The target is 8-oxo-dGTP diphosphatase from Acidobacteriota.

Target sequence: MREEPQDRVDIALAIPYRDGRFLVARRAEGLHLAGHWEFPGGKVEPGEEPAVAARRELTEETGLIAGELEPLVVVLHDYTEAPLRFHVFVARDPGGDVSMDSTREHKWLALEELKTLPMPAANAQMLRALRWRVGGR

Starting nanobody, numbered sequentially along the chain: QVQLVESGGGLVQAEGSLRLSCLVSGDLSMYYTLGWYRQAPGKQREFVARIKDNGVIKYADSVRGRFTISKDNSKKTLYLQMGSLQPEDTAVYYCRLDGAPDYWGQGTQVTVSS

Predicted structure:
Amino acid sequence: MREEPQDRVDIALAIPYRDGRFLVARRAEGLHLAGHWEFPGGKVEPGEEPAVAARRELTEETGLIAGELEPLVVVLHDYTEAPLRFHVFVARDPGGDVSMDSTREHKWLALEELKTLPMPAANAQMLRALRWRVGGR
Amino acid sequence: QVQLVESGGGLVQAEGSLRLSCLVSGDLSMYYTLGWYRQAPGKQREFVARIKDNGVIKYADSVRGRFTISKDNSKKTLYLQMGSLQPEDTAVYYCRLDGAPDYWGQGTQVTVSS
């Protein structure tokens, strides 16, 4: 039974947005949820603010450089053994070029294209929030 | 529940090589990081290398170019290939799962002789 937000692992996501498109990367073969698409992000470190974590993870995973991140939504979701809290941000017009491991497929896709991808269940709320934030009408 | 068991440590001469393994038992989901840390006598435990569930890798500056982290998901095994070993690499090496909750292995001793 769940009555209140419980102690959750904080995850920070930075959704890159450039020229009407969002960056997503496909989880490699042999991993949990292989073939699913995800946004850049990772665990918030002790003492770290979620926006700082999102910026750090964005650069670490993609090479992109973000200035100030725009808060989008907080999503609560329980995967397997860990109740998670996603702090989701938009990185509008990030600097630099994508630099990822050559084995990770990635794409810049419009919102309508994102809706057709297999993505982790928590992403549904994120996509709804994106529609309102970036003026998809 | 997760358990981590390291192996592959030992005594090796300077400039030598050694491969550490860490067998991961239990179920893993998303947003986990597997890594290697080490603790030399009289020092605090320090980061060596890590690999995220999505494959993104990071190394400590002191080992970049000499050590290679990898994992075999089918064998549930994390590896650390250590090359060009120096006496200052002598330490107990620990496998870590940085998830919720965090898990640590028992450690494996690596000793590099001059």

All structures and binding changes described here are computed predictions, not experimental observations.

Problem: The first trial mutates the nanobody's Asp98 to Arg in CDR3. How does it compare with the starting design, the initial reference?

Solution: It ranks about the same, so the reference stays. Asp98 forms a salt bridge with target Lys43, whereas Arg forms one with target Glu45. The target offers both charges here, which may explain why reversal is tolerated.

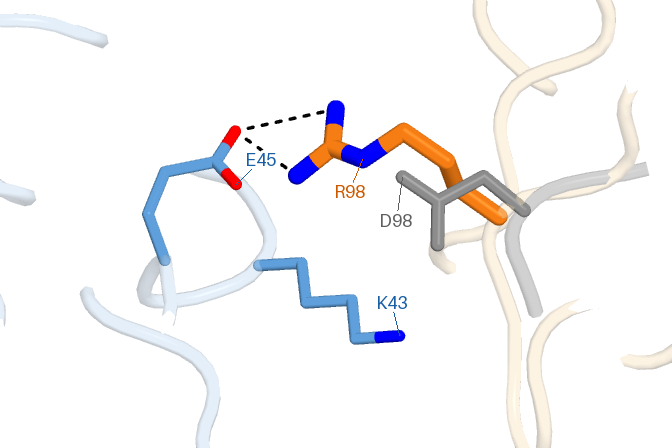
Asp98 to Arg near target Lys43 and Glu45, with the old side chain gray, the new one orange and target residues blue. Throughout, dashed lines are the polar contacts of just the one model drawn; only those that persist from model to model count as bonds in the text.

Problem: What follows from mutating Ala100 to Ile in CDR3?

Solution: The design ranks far better and becomes the reference. Alanine only grazes target Val9 and Glu81, while isoleucine packs against Val9 and Ala82. Covering this nonpolar patch apparently outweighs losses elsewhere, including the salt bridge from nanobody Lys52 to target Glu61.

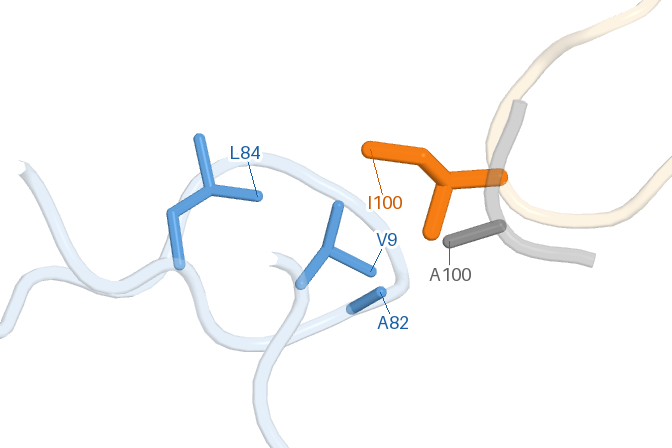
Ala100 to Ile beside target Val9, Ala82 and Leu84.

Problem: How does Ser29 to Leu in CDR1 fare together with Asn54 to Arg and Val56 to Thr in CDR2?

Solution: The combination ranks better, and all three mutations join Ile100 in the reference. Leu29 packs on target His32, which serine hardly reaches. Asn54 hydrogen-bonds to target Glu61; Arg54 forms salt bridges with Glu38 and Glu61 and hydrogen-bonds to the backbone of Phe39 and Gly41. This acidic site seems to suit arginine despite nearby target Arg27. Thr56, like valine, rests against target Glu60 and Glu61. This trial alone cannot divide the credit.

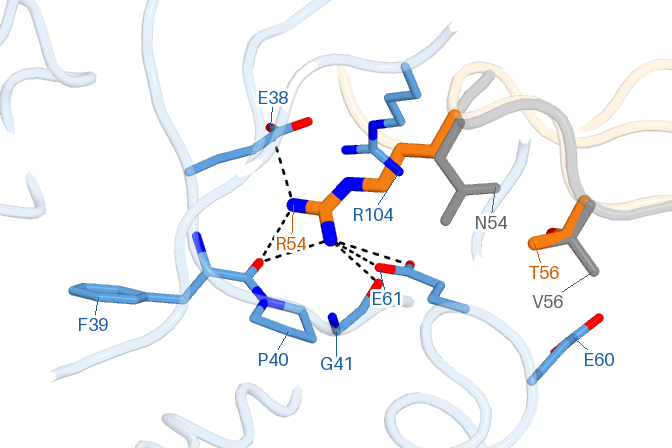
Asn54 to Arg and Val56 to Thr, with target Glu38, Phe39, Gly41, Glu60 and Glu61.

Problem: What is the effect of Gly99 to Ser in CDR3?

Solution: It is expected to hurt and is dropped. Both residues only brush target Lys43, so the contacts do not explain the result. The loop may need glycine's backbone flexibility.

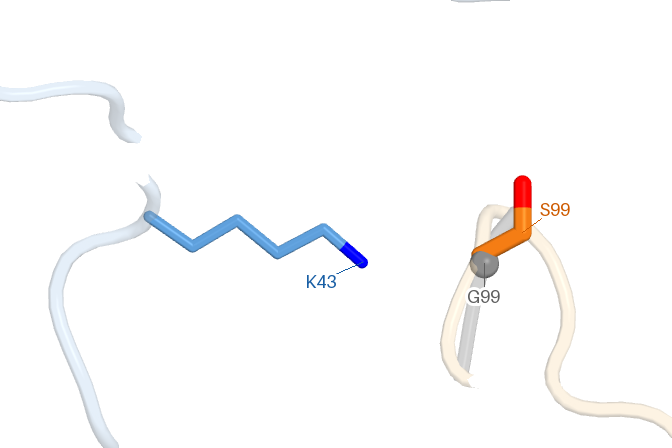
Gly99 to Ser near target Lys43.

Problem: A trial combines Arg54 to Asn and Thr56 to Tyr in CDR2 with Ile100 to Met in CDR3. Where does it rank?

Solution: Far worse than the reference, which stands. Asn54 hydrogen-bonds to target Glu61 and packs on Arg104, but lacks arginine's salt bridges and bonds to the target backbone. Tyr56 still meets target Glu60 and Glu61, and Met100 still meets Val9. Nanobody Tyr31 also loses target Gly42 and Lys43. Position 54 is a plausible cause, though it is not isolated here.

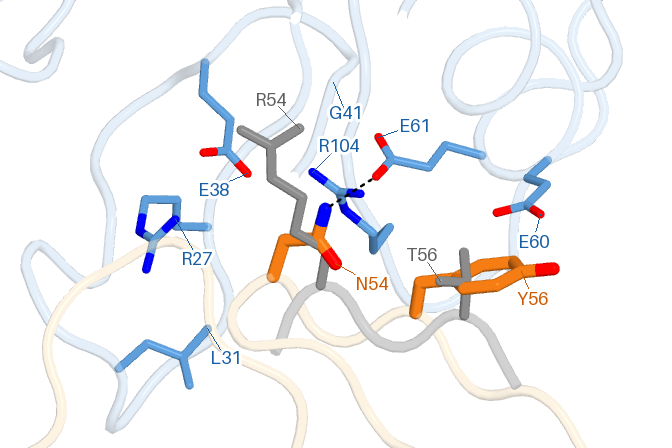
Arg54 to Asn and Thr56 to Tyr, with target Glu38, Gly41, Glu60, Glu61 and Arg104.

Problem: What happens with Tyr32 to Phe in CDR1, Arg50 to Ile in CDR2 and Gly99 to Arg in CDR3?

Solution: Together they are expected to hurt, and none is kept. Phe32 preserves the packing on target Leu31. Ile50 gives up the salt bridge to target Glu60 and finds no lasting partner, although nanobody Lys58 now pairs with that glutamate. Arg99 gains a salt bridge to target Glu81, which glycine cannot make. The loss of Arg50, Gly99 or both may outweigh these new pairs.

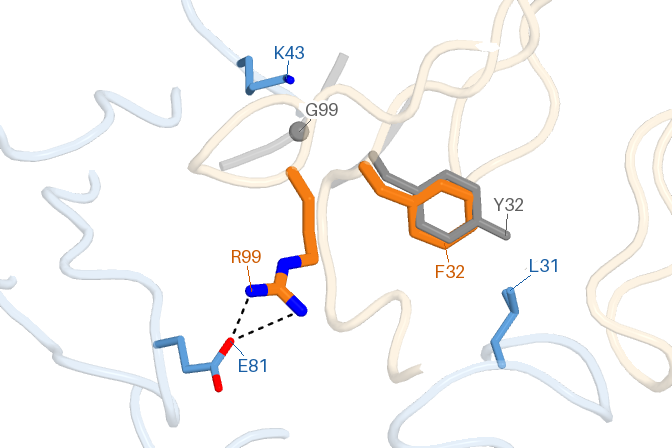
Tyr32 to Phe and Gly99 to Arg, with target Leu31, Lys43 and Glu81.

Problem: How does Asp98 to Ile in CDR3 compare with the reference?

Solution: It ranks far worse and is discarded. Asp98 holds target Lys43 through a salt bridge and a backbone hydrogen bond, while isoleucine scarcely touches it. Since arginine is tolerated in the starting design, this position seems to need a charged side chain with an oppositely charged partner.

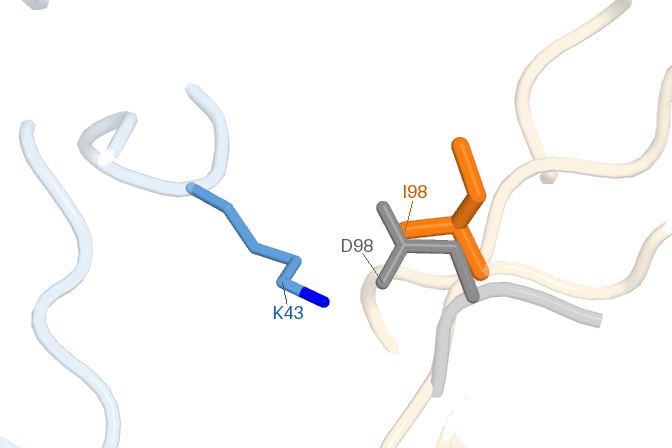
Asp98 to Ile beside target Lys43.

Problem: What results from Met30 to Pro in CDR1, plus Arg54 to Asn and Thr56 to Ser in CDR2?

Solution: The variant ranks far worse, leaving the reference unchanged. The nanobody shifts on the target. Met30 packs on target Arg27, Leu33 and Pro120, whereas proline lies against His32 and Ala82. Asn54 hydrogen-bonds to target Glu38, Glu61, Ala28 and Arg104 but cannot form salt bridges. Ser56 keeps target Glu61 and loses Glu60. Proline may also constrain CDR1, but the three effects cannot be separated.

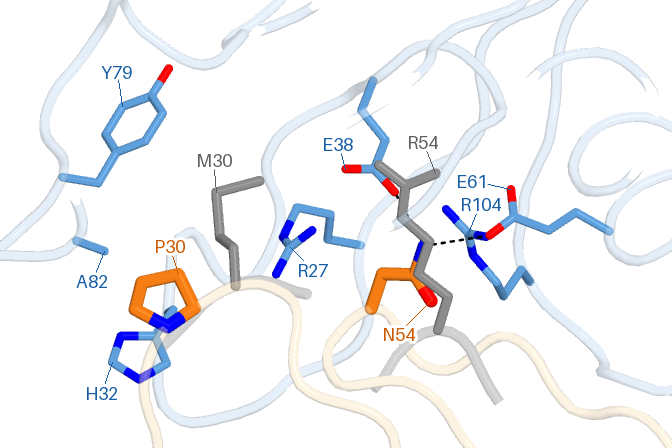
Arg54 to Asn and Met30 to Pro, with target Arg27, His32, Glu38, Glu61 and Ala82.

Problem: What if Met30 to Ile accompanies the same Arg54 to Asn and Thr56 to Ser?

Solution: This set ranks worse than the reference and is not adopted. Again the nanobody shifts, and positions 54 and 56 behave as in the previous trial. Ile30 packs on target His32 and Leu33, without methionine's reach to Arg27 and Pro120. Only position 30 distinguishes the two trials, so the smaller setback suggests that isoleucine fits better than proline.

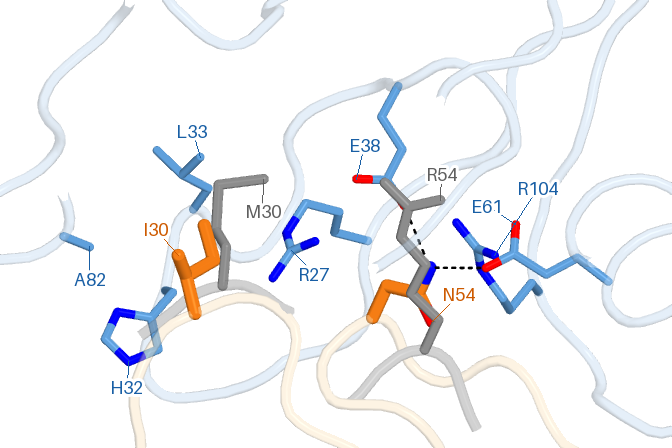
Arg54 to Asn and Met30 to Ile, with target Arg27, His32, Leu33, Glu38 and Glu61.

Problem: What does Asp53 to Phe do in CDR2?

Solution: It is expected to hurt greatly, so Asp53 stays. Aspartate forms a salt bridge with target Arg27, and with phenylalanine no reliable binding arrangement is predicted. Replacing a small counter-charge with a bulky neutral ring is the likely difficulty.

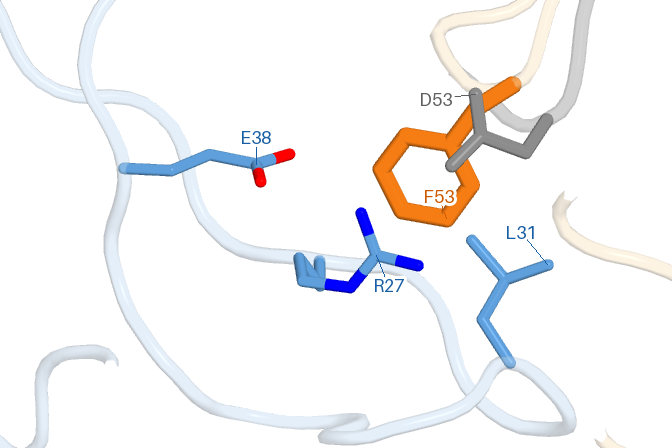
Asp53 to Phe, laid onto the reference's pose, near target Arg27, Leu31 and Glu38.

Problem: How does Tyr31 to Asp in CDR1 fare?

Solution: It ranks far worse and is set aside. Tyrosine packs against target Ile11, Gly42, Lys43, Leu84 and Phe86, a largely nonpolar surface. The aspartate variant cannot be placed with confidence. A short, charged side chain probably cannot cover this surface and is costly to bury.

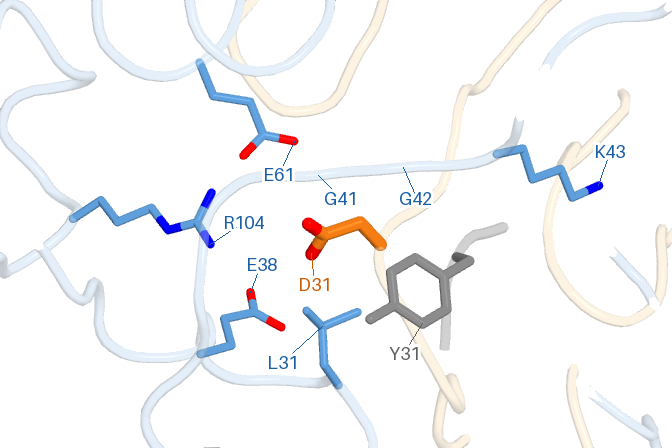
Tyr31 to Asp, with target Glu38, Gly41, Gly42 and Lys43.

Problem: What is expected of Arg54 to Val alone in CDR2?

Solution: The mutation is expected to hurt, and arginine is retained. Valine packs on target Glu61 and Arg104, but the salt bridges to Glu38 and Glu61 and the hydrogen bonds to Phe39 and Gly41 disappear. Nanobody Lys52 picks up Glu61, apparently without making up the loss. This single mutation shows that Arg54 matters in its own right.

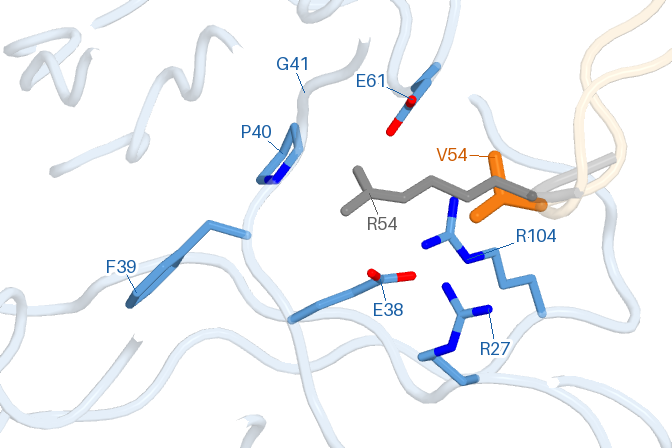
Arg54 to Val, with target Glu38, Phe39, Gly41, Glu61 and Arg104.

Problem: Where does Tyr31 to Glu in CDR1 rank?

Solution: It also ranks far worse, so Tyr31 remains. As with aspartate, no dependable complex emerges. The extra methylene is evidently no substitute for a ring against target Ile11, Leu84 and Phe86, and nearby acidic target residues may repel a carboxylate.

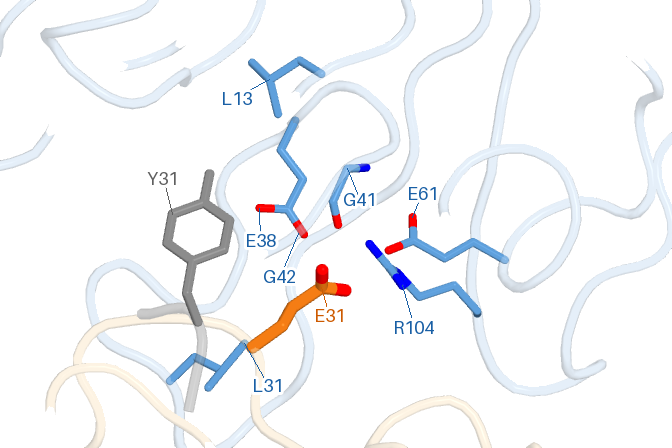
Tyr31 to Glu, with target Leu13, Glu38, Gly41, Gly42 and Glu61.

Problem: How does the design respond to Arg54 to Ile in CDR2?

Solution: It ranks worse, and the reference holds. Like valine, isoleucine packs on target Glu61 and Arg104 and forfeits arginine's polar network. Slightly more hydrophobic bulk does not appear to replace a positive charge and hydrogen-bond donors.

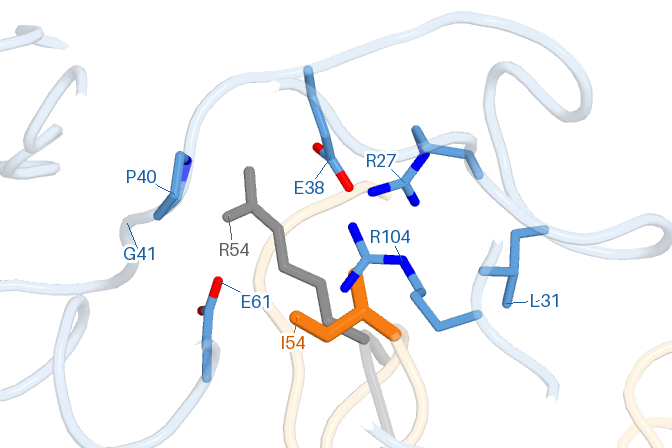
Arg54 to Ile, with target Glu38, Gly41, Glu61 and Arg104.

Problem: What comes of Leu29 to Trp and Tyr32 to Asp in CDR1, with Arg54 to Tyr in CDR2?

Solution: The trio is expected to hurt substantially and is not carried forward. Trp29 keeps target His32 and adds Ala82. Asp32, however, loses tyrosine's packing on target Leu31, and Tyr54 trades arginine's network for packing on target Arg104. Either loss could contribute, and tryptophan's own effect is unknown.

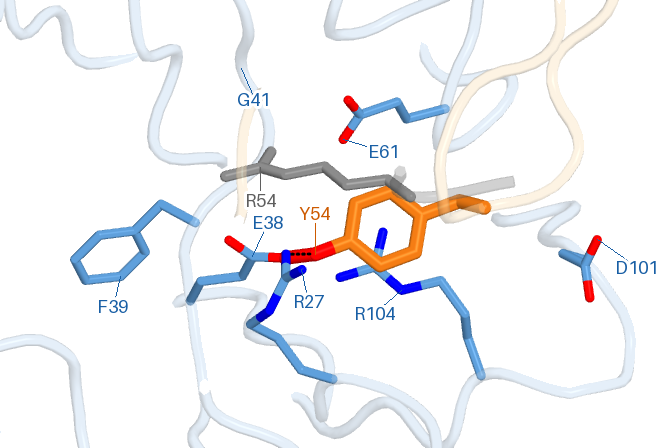
Arg54 to Tyr, with target Glu38, Phe39, Gly41, Glu61 and Arg104.

The best design overall comes from the third trial and carries Ser29 to Leu, Asn54 to Arg, Val56 to Thr and Ala100 to Ile. It ranks far better than the start, and its interface is predicted with confidence.

Final sequence: QVQLVESGGGLVQAEGSLRLSCLVSGDLLMYYTLGWYRQAPGKQREFVARIKDRGTIKYADSVRGRFTISKDNSKKTLYLQMGSLQPEDTAVYYCRLDGIPDYWGQGTQVTVSS

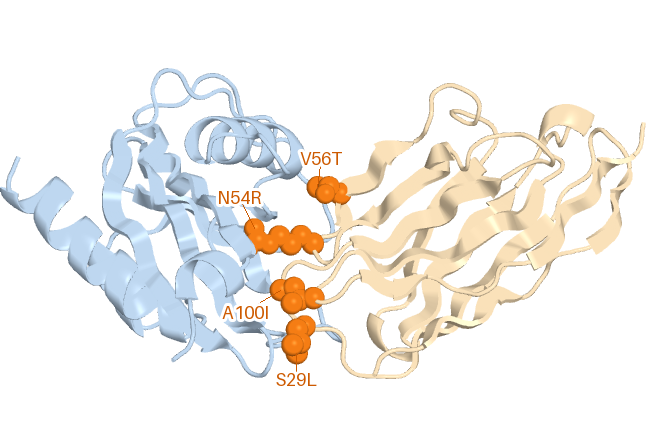
The final complex, with the target pale blue, the nanobody pale orange and side chains that differ from the start as orange spheres.

The predictions favor a nanobody that covers this target's nonpolar patches and matches its charges. Aromatic Tyr31 covers target Ile11, Leu84 and Phe86, and hydrophobic Ile100 covers Val9. Leu29, Met30 and Tyr32 add packing on target His32, Leu33 and Leu31 respectively, though none is tested alone against its reference.

In CDR2, the predictions favor long, positive Arg54 for target Glu38, Glu61 and the neighboring backbone, and acidic Asp53 for target Arg27. Nanobody Arg50 and Lys52 pair with the acidic helix bearing target Glu57 and Glu60, where Thr56 also packs. In CDR3, they favor a paired charge at 98 and glycine at 99.

Mutations expected to hurt include acids at 31, a bulky ring at 53, uncharged residues at 54, isoleucine at 98 and serine at 99. Proline at 30 also looks best avoided.